Q: What chemical problem does a nanobody face at this site on the symmetrical bis(5'-nucleosyl)-tetraphosphatase from Enterococcus?

A: The site's helices and loops mix charged, polar and hydrophobic side chains, so a binder must cover greasy surface while finding partners for the polar groups it buries. Every structure and binding change here is a computational prediction, not an observation.

Q: These are the sequences, numbered sequentially along each chain rather than by an antibody scheme.

Target (possibly one domain of the enzyme): MYKPVTPILTNDLVKDVQVYLGKEFKPVATHSEEVAECAAMLAVRFNANEEIARQAGLLHDISVIVPNKEKIQLAEQLGISICEEERQIPMLSHQKLSRYMAKELFQIADDSVLSAIECHTTLKGQASQMNHIIFLADKIKWDQGGEPPYLTELLAALDCSLEVASLVYIKYLLAHDILVVHPWLKEAQLVLTERLAYLE

Starting nanobody, the current lead: QVQLQESGGGLVQPGGSLRLSCIASGRIFSNYEIGWFRQVPGKERTFVSGIEEITDSPYYVNSVKGRFTISRDRAKNTVYLQMNSLKPEDTAVYYCAAFRDGKPYGYWGQGTQVTVSS

Predicted complex (target, then binder):
């Protein structure tokens, strides 16, 4: 039975995440710090809580230490609901597992942090401002080579709103490189499309 | 930008074997997994096997466990899928994909046909 190791917690979450991920997952720690800083900048820009954004960014990928072959079984043992799309591609369950680890291992009590982690990959239909901030920060600070192909359009859309920017990314994803359409992503697409149609 | 090229498909009899190769080129990020999906005409692509970038830990769907083996040669930026004990149900176009934990998308190769038939 797989069980994530318990982190050593201090007053320095950045260091705690670095130590927890260790040398083996250093690239993920670096990515998470970049997302945290981007999320903090978006939070300032959109008058949201900067500290909540940093914490969510730092912890959003913490479940990378769980091997993909163990993710679904672990989630079910923990009582975490798993959809068929996550069974097909177990790595999509990482956002739910990272929420659990943030809450239970890193002792995060703030529901705004936890909610943003839980849907940071897919968003969801009834997304908060902080949900959008973490979702977008993760897409702006992507960890692939080169510049994200959607970045120019996404950044221009941010001049309108977080919701417009999120829909730009979702439309790009659905038109190009989707592995599987997660039901939360589909709900987000539908809700944002309807909401934004009535604004124009 | 990661680009992927599959090779090694073909026609085999039931019980036969094939080895697929996926060569990745372009800029490589840490934490990219390379994996295999397959698609029967008229159906969605379904996951077959992946190999974790950092740990090289392989994983498989239940229908291929024990028959298929995924492996990586980091010096050649190549991932292999050794397919043994092939069945007619394994007939599909096999796609290599590069994807990352935390992303619902990836880069796709062009596909290679595998046909298992008498």
């Amino acid at each position: 039975m797989y069980k994530p190791v318990t982190p050593i917690l201090t007053n320095d979450l950045v260091k705690d995440v670095q130590v927890y991920l260790g040398k083996e997952f250093k690239p993920v720690a670096t990515h998470s710090e970049e997302v945290a800083e981007c999320a903090a900048m978006l939070a300032v820009r959109f008058n949201a809580n900067e500290e909540i954004a940093r914490q969510a960014g730092l912890l959003h990928d913490i479940s990378v230490i769980v091997p993909n072959k163990e993710k679904i079984q672990l989630a079910e043992q923990l009582g975490i609901s798993i959809c068929e799309e996550e069974r097909q591609i177990p790595m999509l369950s990482h956002q739910k597992l990272s929420r659990y680890m943030a809450k239970e291992l890193f002792q995060i009590a703030d529901d705004s942090v936890l909610s943003a982690i839980e849907c940071h990959t897919t968003l969801k239909g009834q997304a908060s401002q902080m949900n959008h901030i973490i979702f977008l920060a993760d897409k702006i600070k992507w960890d692939q080579g080169g510049e994200p192909p959607y970045l120019t359009e996404l950044l221009a859309a941010l001049d309108c709103s977080l919701e417009v920017a999120s829909l730009v990314y979702i439309k790009y994803l659905l038109a190009h490189d989707i592995l599987v359409v997660h039901p939360w992503l589909k709900e987000a697409q539908l809700v944002l499309t309807e909401r934004l149609a009535y604004l124009e | 930008q990661v680009q992927l090229q599959e090779s090694g498909g073909g026609l085999v009899q039931p019980g036969g074997s094939l080895r697929l190769s996926c060569i990745a080129s372009g800029r490589i990020f840490s934490n990219y997994e390379i994996g295999w999906f397959r698609q029967v005409p008229g159906k969605e692509r379904t996951f077959v096997s992946g190999i974790e970038e950092i740990t090289d830990s392989p994983y498989y769907v239940n229908s291929v466990k024990g028959r298929f083996t995924i492996s990586r040669d980091r010096a050649k930026n190549t991932v292999y899928l050794q397919m043994n004990s092939l069945k007619p149900e394994d007939t599909a176009v096999y796609y290599c994909a590069a994807f990352r934990d935390g992303k619902p998308y990836g880069y796709w190769g062009q596909g290679t046909q595998v046909t298992v038939s008498s």

What does the nanobody mutation E52L, in CDR2, do?

A: It scores below the current lead. E52 rests against the target's P67 and N68 and hydrogen-bonds to the N68 backbone. Leucine cannot make that bond, which may matter, but the candidate has no reliable modelled placement to inspect.

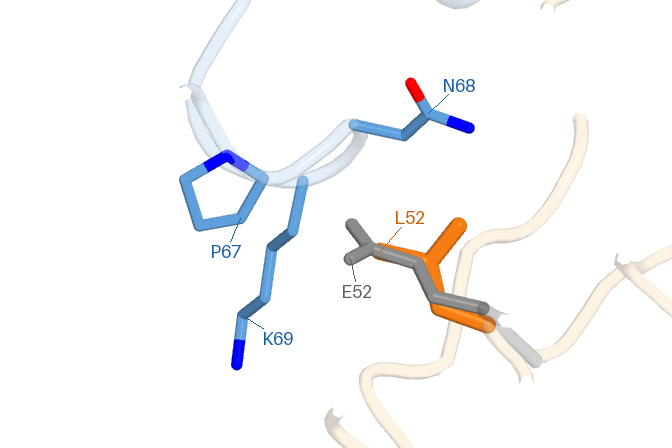
E52L beside target P67, N68 and K69, with the old side chain gray, the new one orange and target residues blue. Each close-up shows one of several predicted models, with close polar atoms joined by dashes; the text counts only contacts that most of the models share.

Q: And Y59W, also in CDR2?

A: The calculation disfavors it. Y59 lies against the target's N68 and K69 and hydrogen-bonds to N68. Tryptophan is larger and lacks the hydroxyl, so it may fit poorly, though its binding geometry is uncertain.

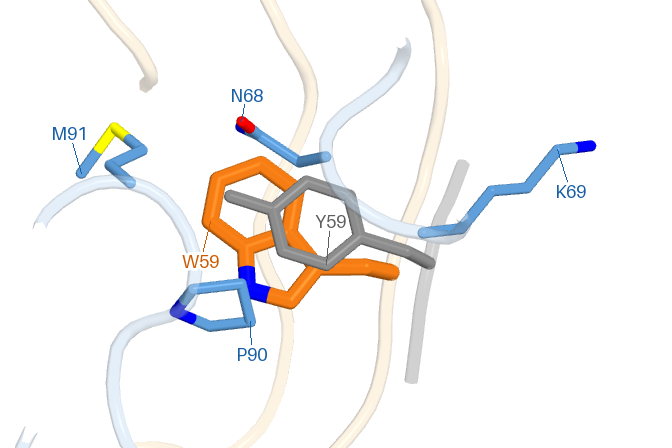
Y59W with target N68, K69, P90 and M91.

Q: How does G106F in CDR3 fare?

A: It is predicted to bind more weakly. G106 only grazes the target's D177 and L179. No dependable complex emerges, but a phenyl ring plausibly needs more room than this position offers.

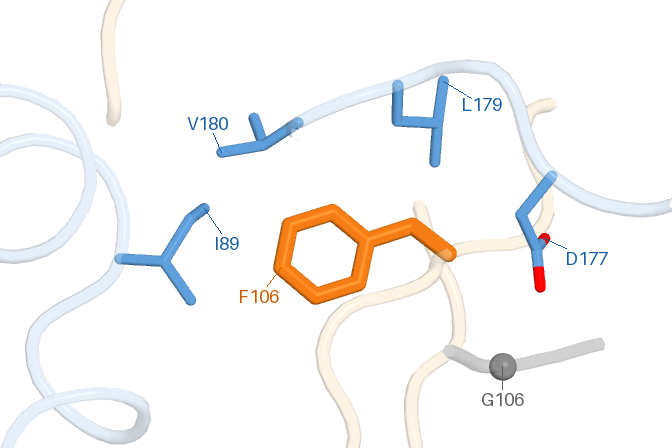
G106F with target I89, D177, L179 and V180.

Q: What about F29Q/Y32L/P58E/G102K, spanning all three CDRs?

A: This candidate is inferior by the score. In the current lead, F29 has no persistent contact and P58 brushes the target's K69, while Y32 hydrogen-bonds to target Q144 and the G102 backbone to T121. Leucine forfeits the tyrosine hydroxyl and lysine adds bulk, but with the docking unresolved, no single mutation can be blamed.

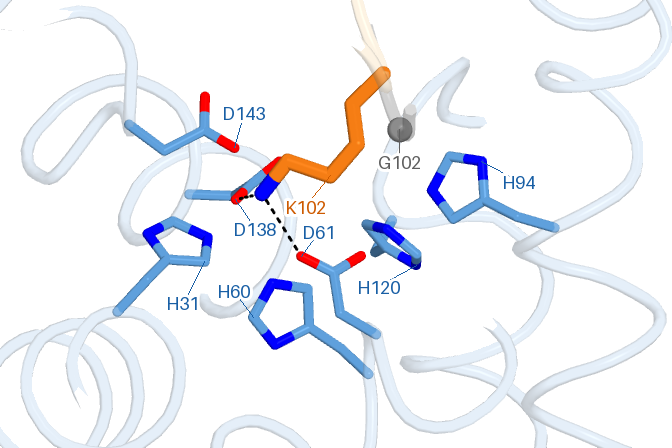
G102K with target H31, H60, D61, H94, H120, D138 and D143.

Q: What follows from G102L/Y105R in CDR3?

A: The pair is expected to reduce affinity. Y105 lies on the target's Y169 and L173 and hydrogen-bonds to Q144. Arginine would bring charge to that hydrophobic patch, and leucine could crowd the loop where G102 meets target T121. Both are guesses, since the model cannot place this candidate securely.

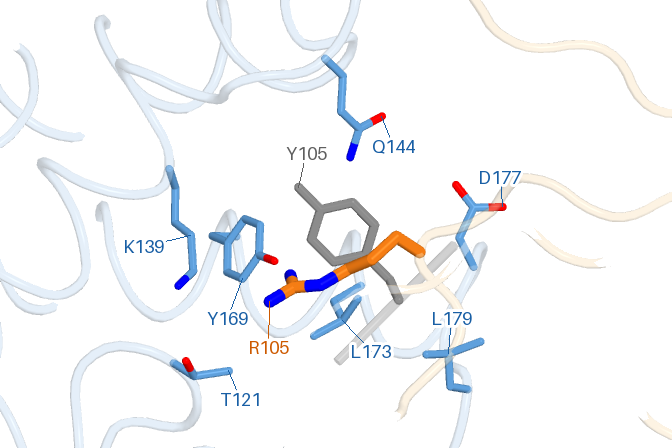
Y105R, laid onto the earlier design's pose, with target T121, K139, Q144, Y169, L173, D177 and L179.

Q: And R27Y, in CDR1?

A: It scores below the current lead. R27 leans on the target's G145, and the tyrosine version finds no trustworthy orientation. That modest contact does not explain the result.

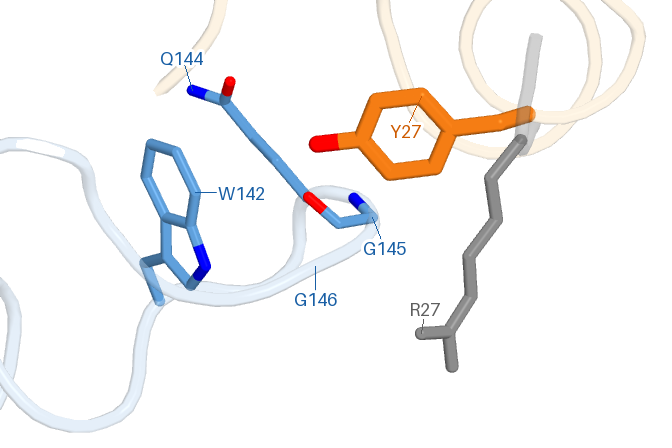
R27Y, laid onto the earlier design's pose, with target W142, Q144, G145 and G146.

Q: What happens with R100S/K103T in CDR3?

A: It is predicted to bind far more tightly and becomes the current lead. R100 and K103 form salt bridges with the target's D143 and D138, respectively, but K103 also sits near the like-charged K139. Now S100 hydrogen-bonds to target D143 and Q144, and T103 lightly touches W142 and Y169. Shorter, neutral side chains may let the loop settle without that repulsion, though their contributions cannot be separated.

Elsewhere, the nanobody's R45 gains a salt bridge to target D177, and G102 and Y105 lose their hydrogen bonds. Its D101 loses a salt bridge to target K71 and ends up near D61 and D143.

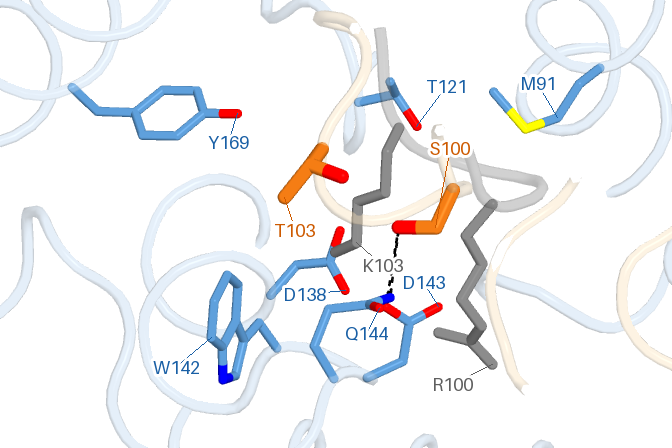
R100S/K103T with target M91, T121, D138, W142, D143, Q144 and Y169.

Q: How does Y59F compare?

A: The calculation strongly disfavors it. Y59 now lies against the target's N68, K69 and P90, and phenylalanine removes only its hydroxyl. That group therefore seems important, although the hydrogen bond to N68 is not evident in the current lead and the candidate's geometry is too uncertain to check.

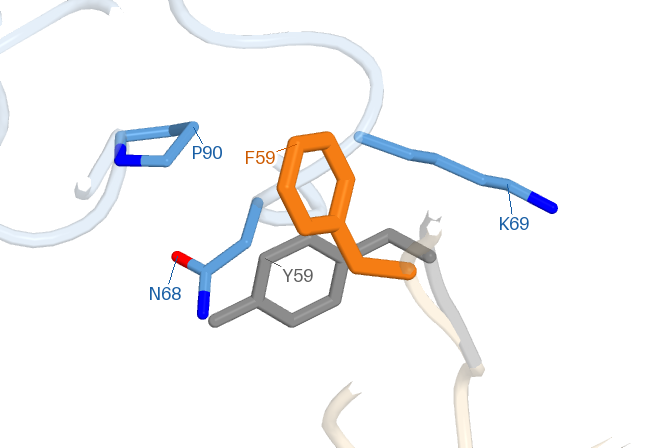
Y59F with target N68, K69 and P90.

Q: What of Y32Q/S57Y/G102Y/P104L?

A: It is far inferior by the score. Y57 gains packing on the target's K69, Y102 on D61, V64 and H94, and L104 on L92 and I178. However, Q32 loses the tyrosine's hydrogen bond to target Q144, and the nanobody's I54 and T55 leave target F25. Added bulk may shift the binder, so more contacts need not mean a better fit.

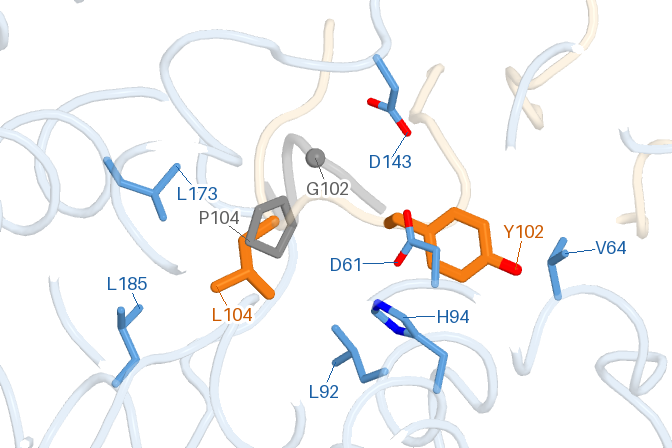
P104L and G102Y with target D61, V64, L92, H94, D143, L173 and L185.

Q: And P104L alone?

A: It is expected to enhance affinity and is carried forward. Where proline touches just the target's L173, leucine also reaches T121 and L185, and its backbone hydrogen-bonds to that of L179. Unlike proline, leucine has a backbone NH to donate, and it probably fills this hydrophobic recess better. The R45 salt bridge lapses. The previous candidate's trouble presumably lies with its other mutations or their combination.

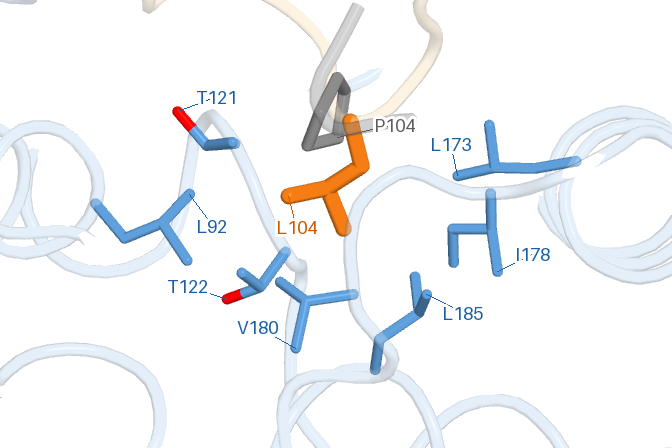
P104L with target L92, T121, T122, L173, I178, V180 and L185.

Q: What does E52I/Y59S/F99L/L104K give?

A: It scores far below the current lead, with no credible docked arrangement. It removes E52's hydrogen bond to the target's N68, Y59's ring beside it, and F99's ring on M91 and L179. It also puts a charge at position 104, among target leucines. Any of these could be costly.

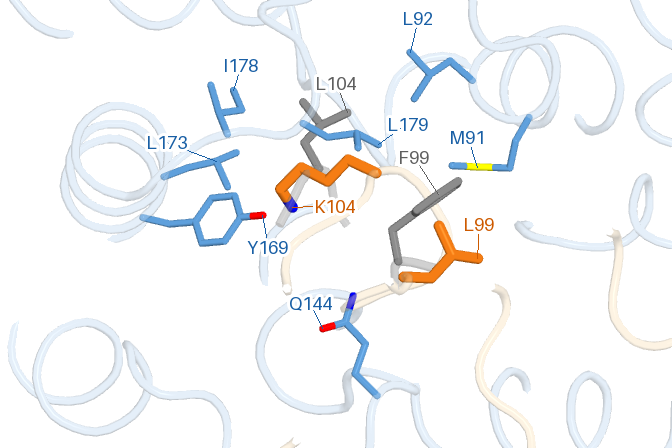
L104K and F99L, laid onto the earlier design's pose, with target M91, L92, Q144, Y169, L173, I178 and L179.

Q: And T103S/Y105P in CDR3?

A: This candidate is predicted to bind much more weakly. T103 contacts the target's W142 and hydrogen-bonds to Q144, whereas serine only skims T121 and Y169. Y105 covers target P149, Y172 and L173, whereas proline reaches L173 and H176. S100 also loses its hydrogen bonds, suggesting that the pair both uncovers hydrophobic surface and reshapes the loop.

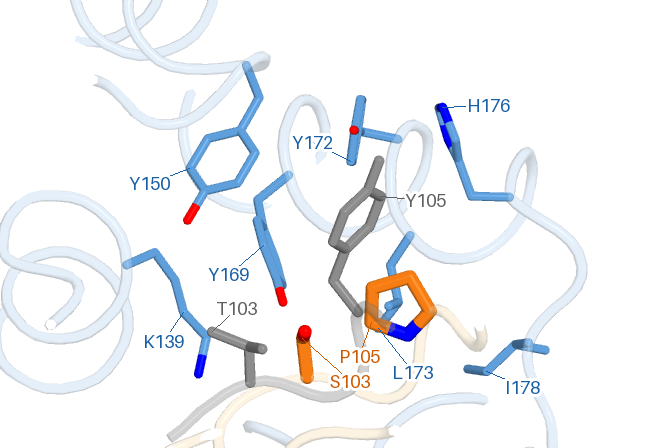
T103S/Y105P with target K139, Y150, Y169, Y172, L173, H176 and I178.

Q: What does the charge reversal D101R in CDR3 do?

A: It is superior by the score and becomes the current lead. Aspartate sits close to the target's acidic D61 and D143, and arginine forms salt bridges with both. It keeps the packing on M91 and H94 and adds V64. Turning repulsion into attraction is the likely reason, even though T103 loses its bond to target Q144.

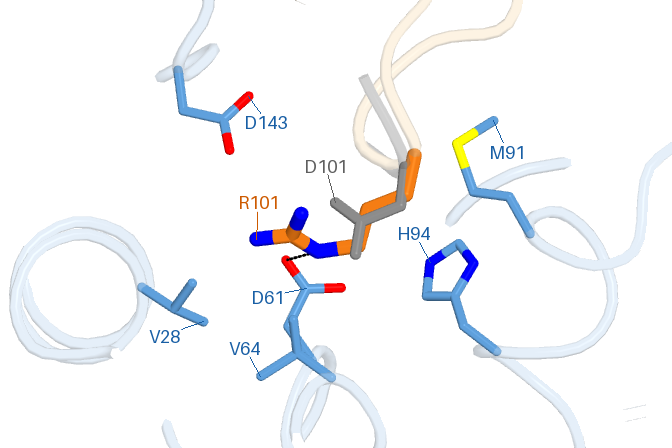
D101R with target V28, D61, V64, M91, H94 and D143.

Q: How does F29A/I54L/G102S/G106A turn out?

A: The calculation favors it, and all four mutations are kept. A29 meets the target's Q144, where phenylalanine has no lasting contact. L54 stays on target F25 but trades E24 for P27. S102 keeps glycine's backbone bond to target K139 and adds hydrogen bonds to H31, D138 and D143. A106 settles against target L179, replacing glycine's backbone bond to D177.

Small side chains at 102 and 106 may fit where bulkier ones seem not to. Serine's network is suggestive, but the credit belongs to the group.

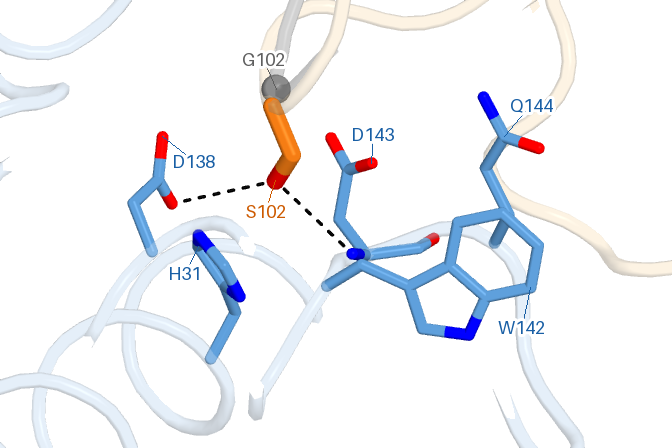
G102S with target H31, D138, W142, D143 and Q144.

Q: What about E33D/S57N, in CDR1 and CDR2?

A: It scores about level with the current lead, which stays. The shorter D33 still hydrogen-bonds to the target's N68, and position 57 remains peripheral, near P67. Elsewhere, E52 gains a hydrogen bond to target N68 while T103 loses one to Y169.

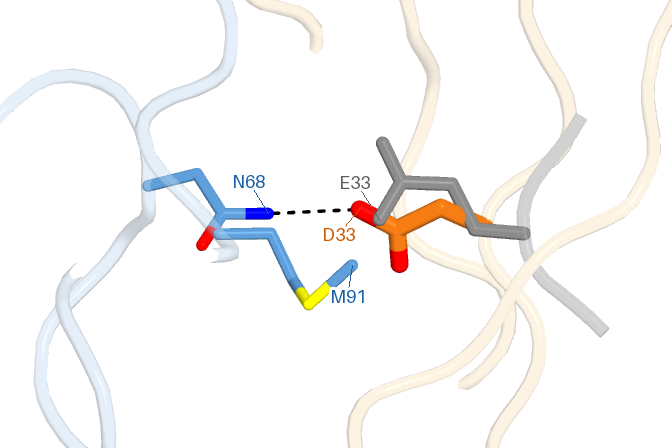
E33D with target N68 and M91.

Q: And S57N/P58T in CDR2?

A: Predicted affinity is essentially unchanged, so the pair is not kept. N57 skims the target's P67, and T58, like proline, only brushes K69. Small gains elsewhere, such as S30 meeting target P27, bring no evident advantage.

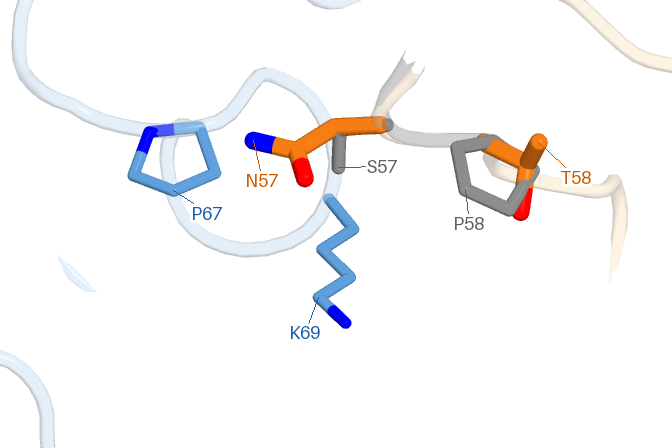
S57N/P58T with target P67 and K69.

Q: What does S57N do by itself?

A: The calculation has no real preference, and the current lead stands. Serine grazes the target's P67 and K69, asparagine only P67. This suggests that E33D and P58T are each close to neutral too.

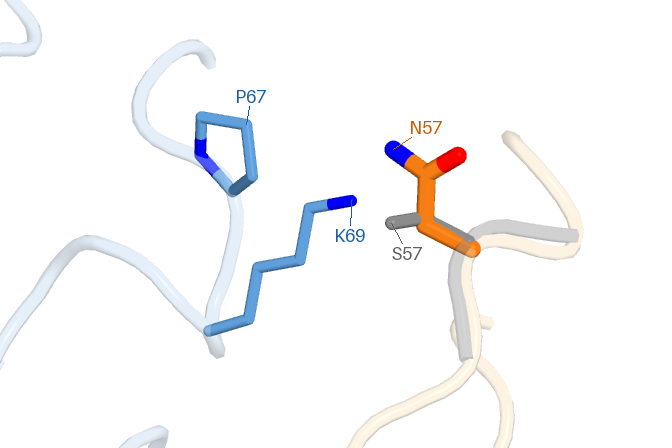
S57N with target P67 and K69.

Q: And E52R/L54I/Y59I/A106L?

A: It is expected to reduce affinity sharply. E52 and Y59 both hydrogen-bond to the target's N68, L54 rests on F25 and P27, and A106 on L179. The mutations reverse a charge, remove the tyrosine, reshape position 54 and enlarge 106. The modelled complex is too doubtful to apportion the loss.

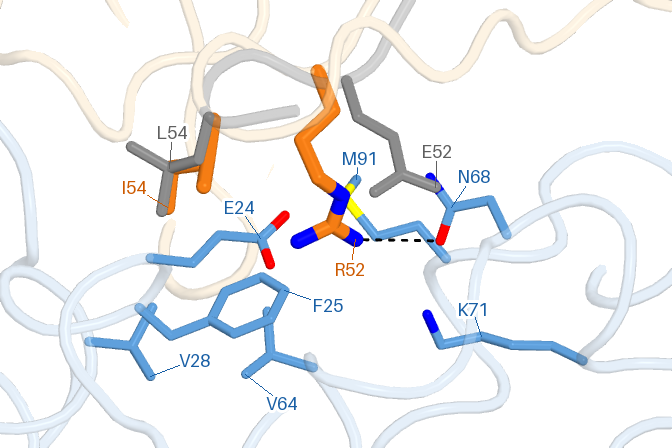
L54I and E52R with target E24, F25, V28, V64, N68, K71 and M91.

Q: Which design is best overall?

A: The one carrying F29A/I54L/R100S/D101R/G102S/K103T/P104L/G106A. It is predicted to bind far more tightly than the start, with a confidently modelled interface.

Its sequence is: QVQLQESGGGLVQPGGSLRLSCIASGRIASNYEIGWFRQVPGKERTFVSGIEELTDSPYYVNSVKGRFTISRDRAKNTVYLQMNSLKPEDTAVYYCAAFSRSTLYAYWGQGTQVTVSS

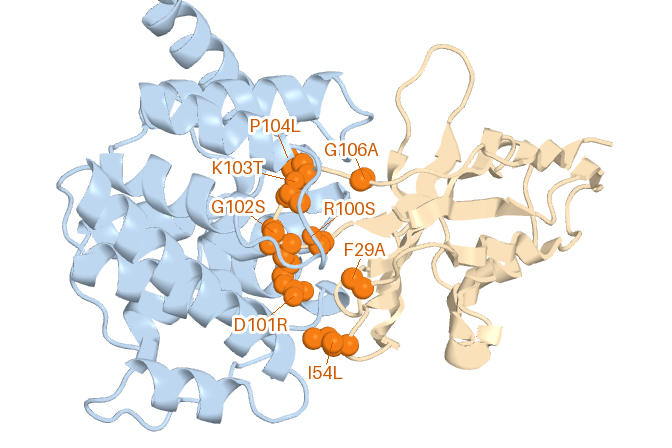
The final complex, with the target pale blue, the nanobody pale orange and side chains that differ from the start as orange spheres.

Q: What does this target want from a binder?

A: The predictions favor a CDR3 that matches each patch in turn. Arginine at 101 pairs with the target's D61 and D143, flanked by small hydroxyl-bearing residues: S100, S102 and T103. Hydrophobic residues cover the rest, with L104 against target I178, Y105 on P149, Y172 and L173, and F99, A106 and framework F37 and W108 around L179. Support is clearest for R101 and L104, each tried alone, and for the S100/T103 pair.

Outside CDR3, the predictions favor keeping E52 and Y59 at the target's N68, R27 by its glycine-rich loop and, less certainly, Y32 at Q144. Positions 57 and 58 tolerate modest polar substitutions, and 33 accepts either acid.

They disfavor an acid at 101, the long basic pair at 100 and 103, a bulky residue at 106, and even losing the Y59 hydroxyl. Judging only from combined mutations, it also seems best to avoid bulk at 102, positive charge at 104 or 105, and proline at 105.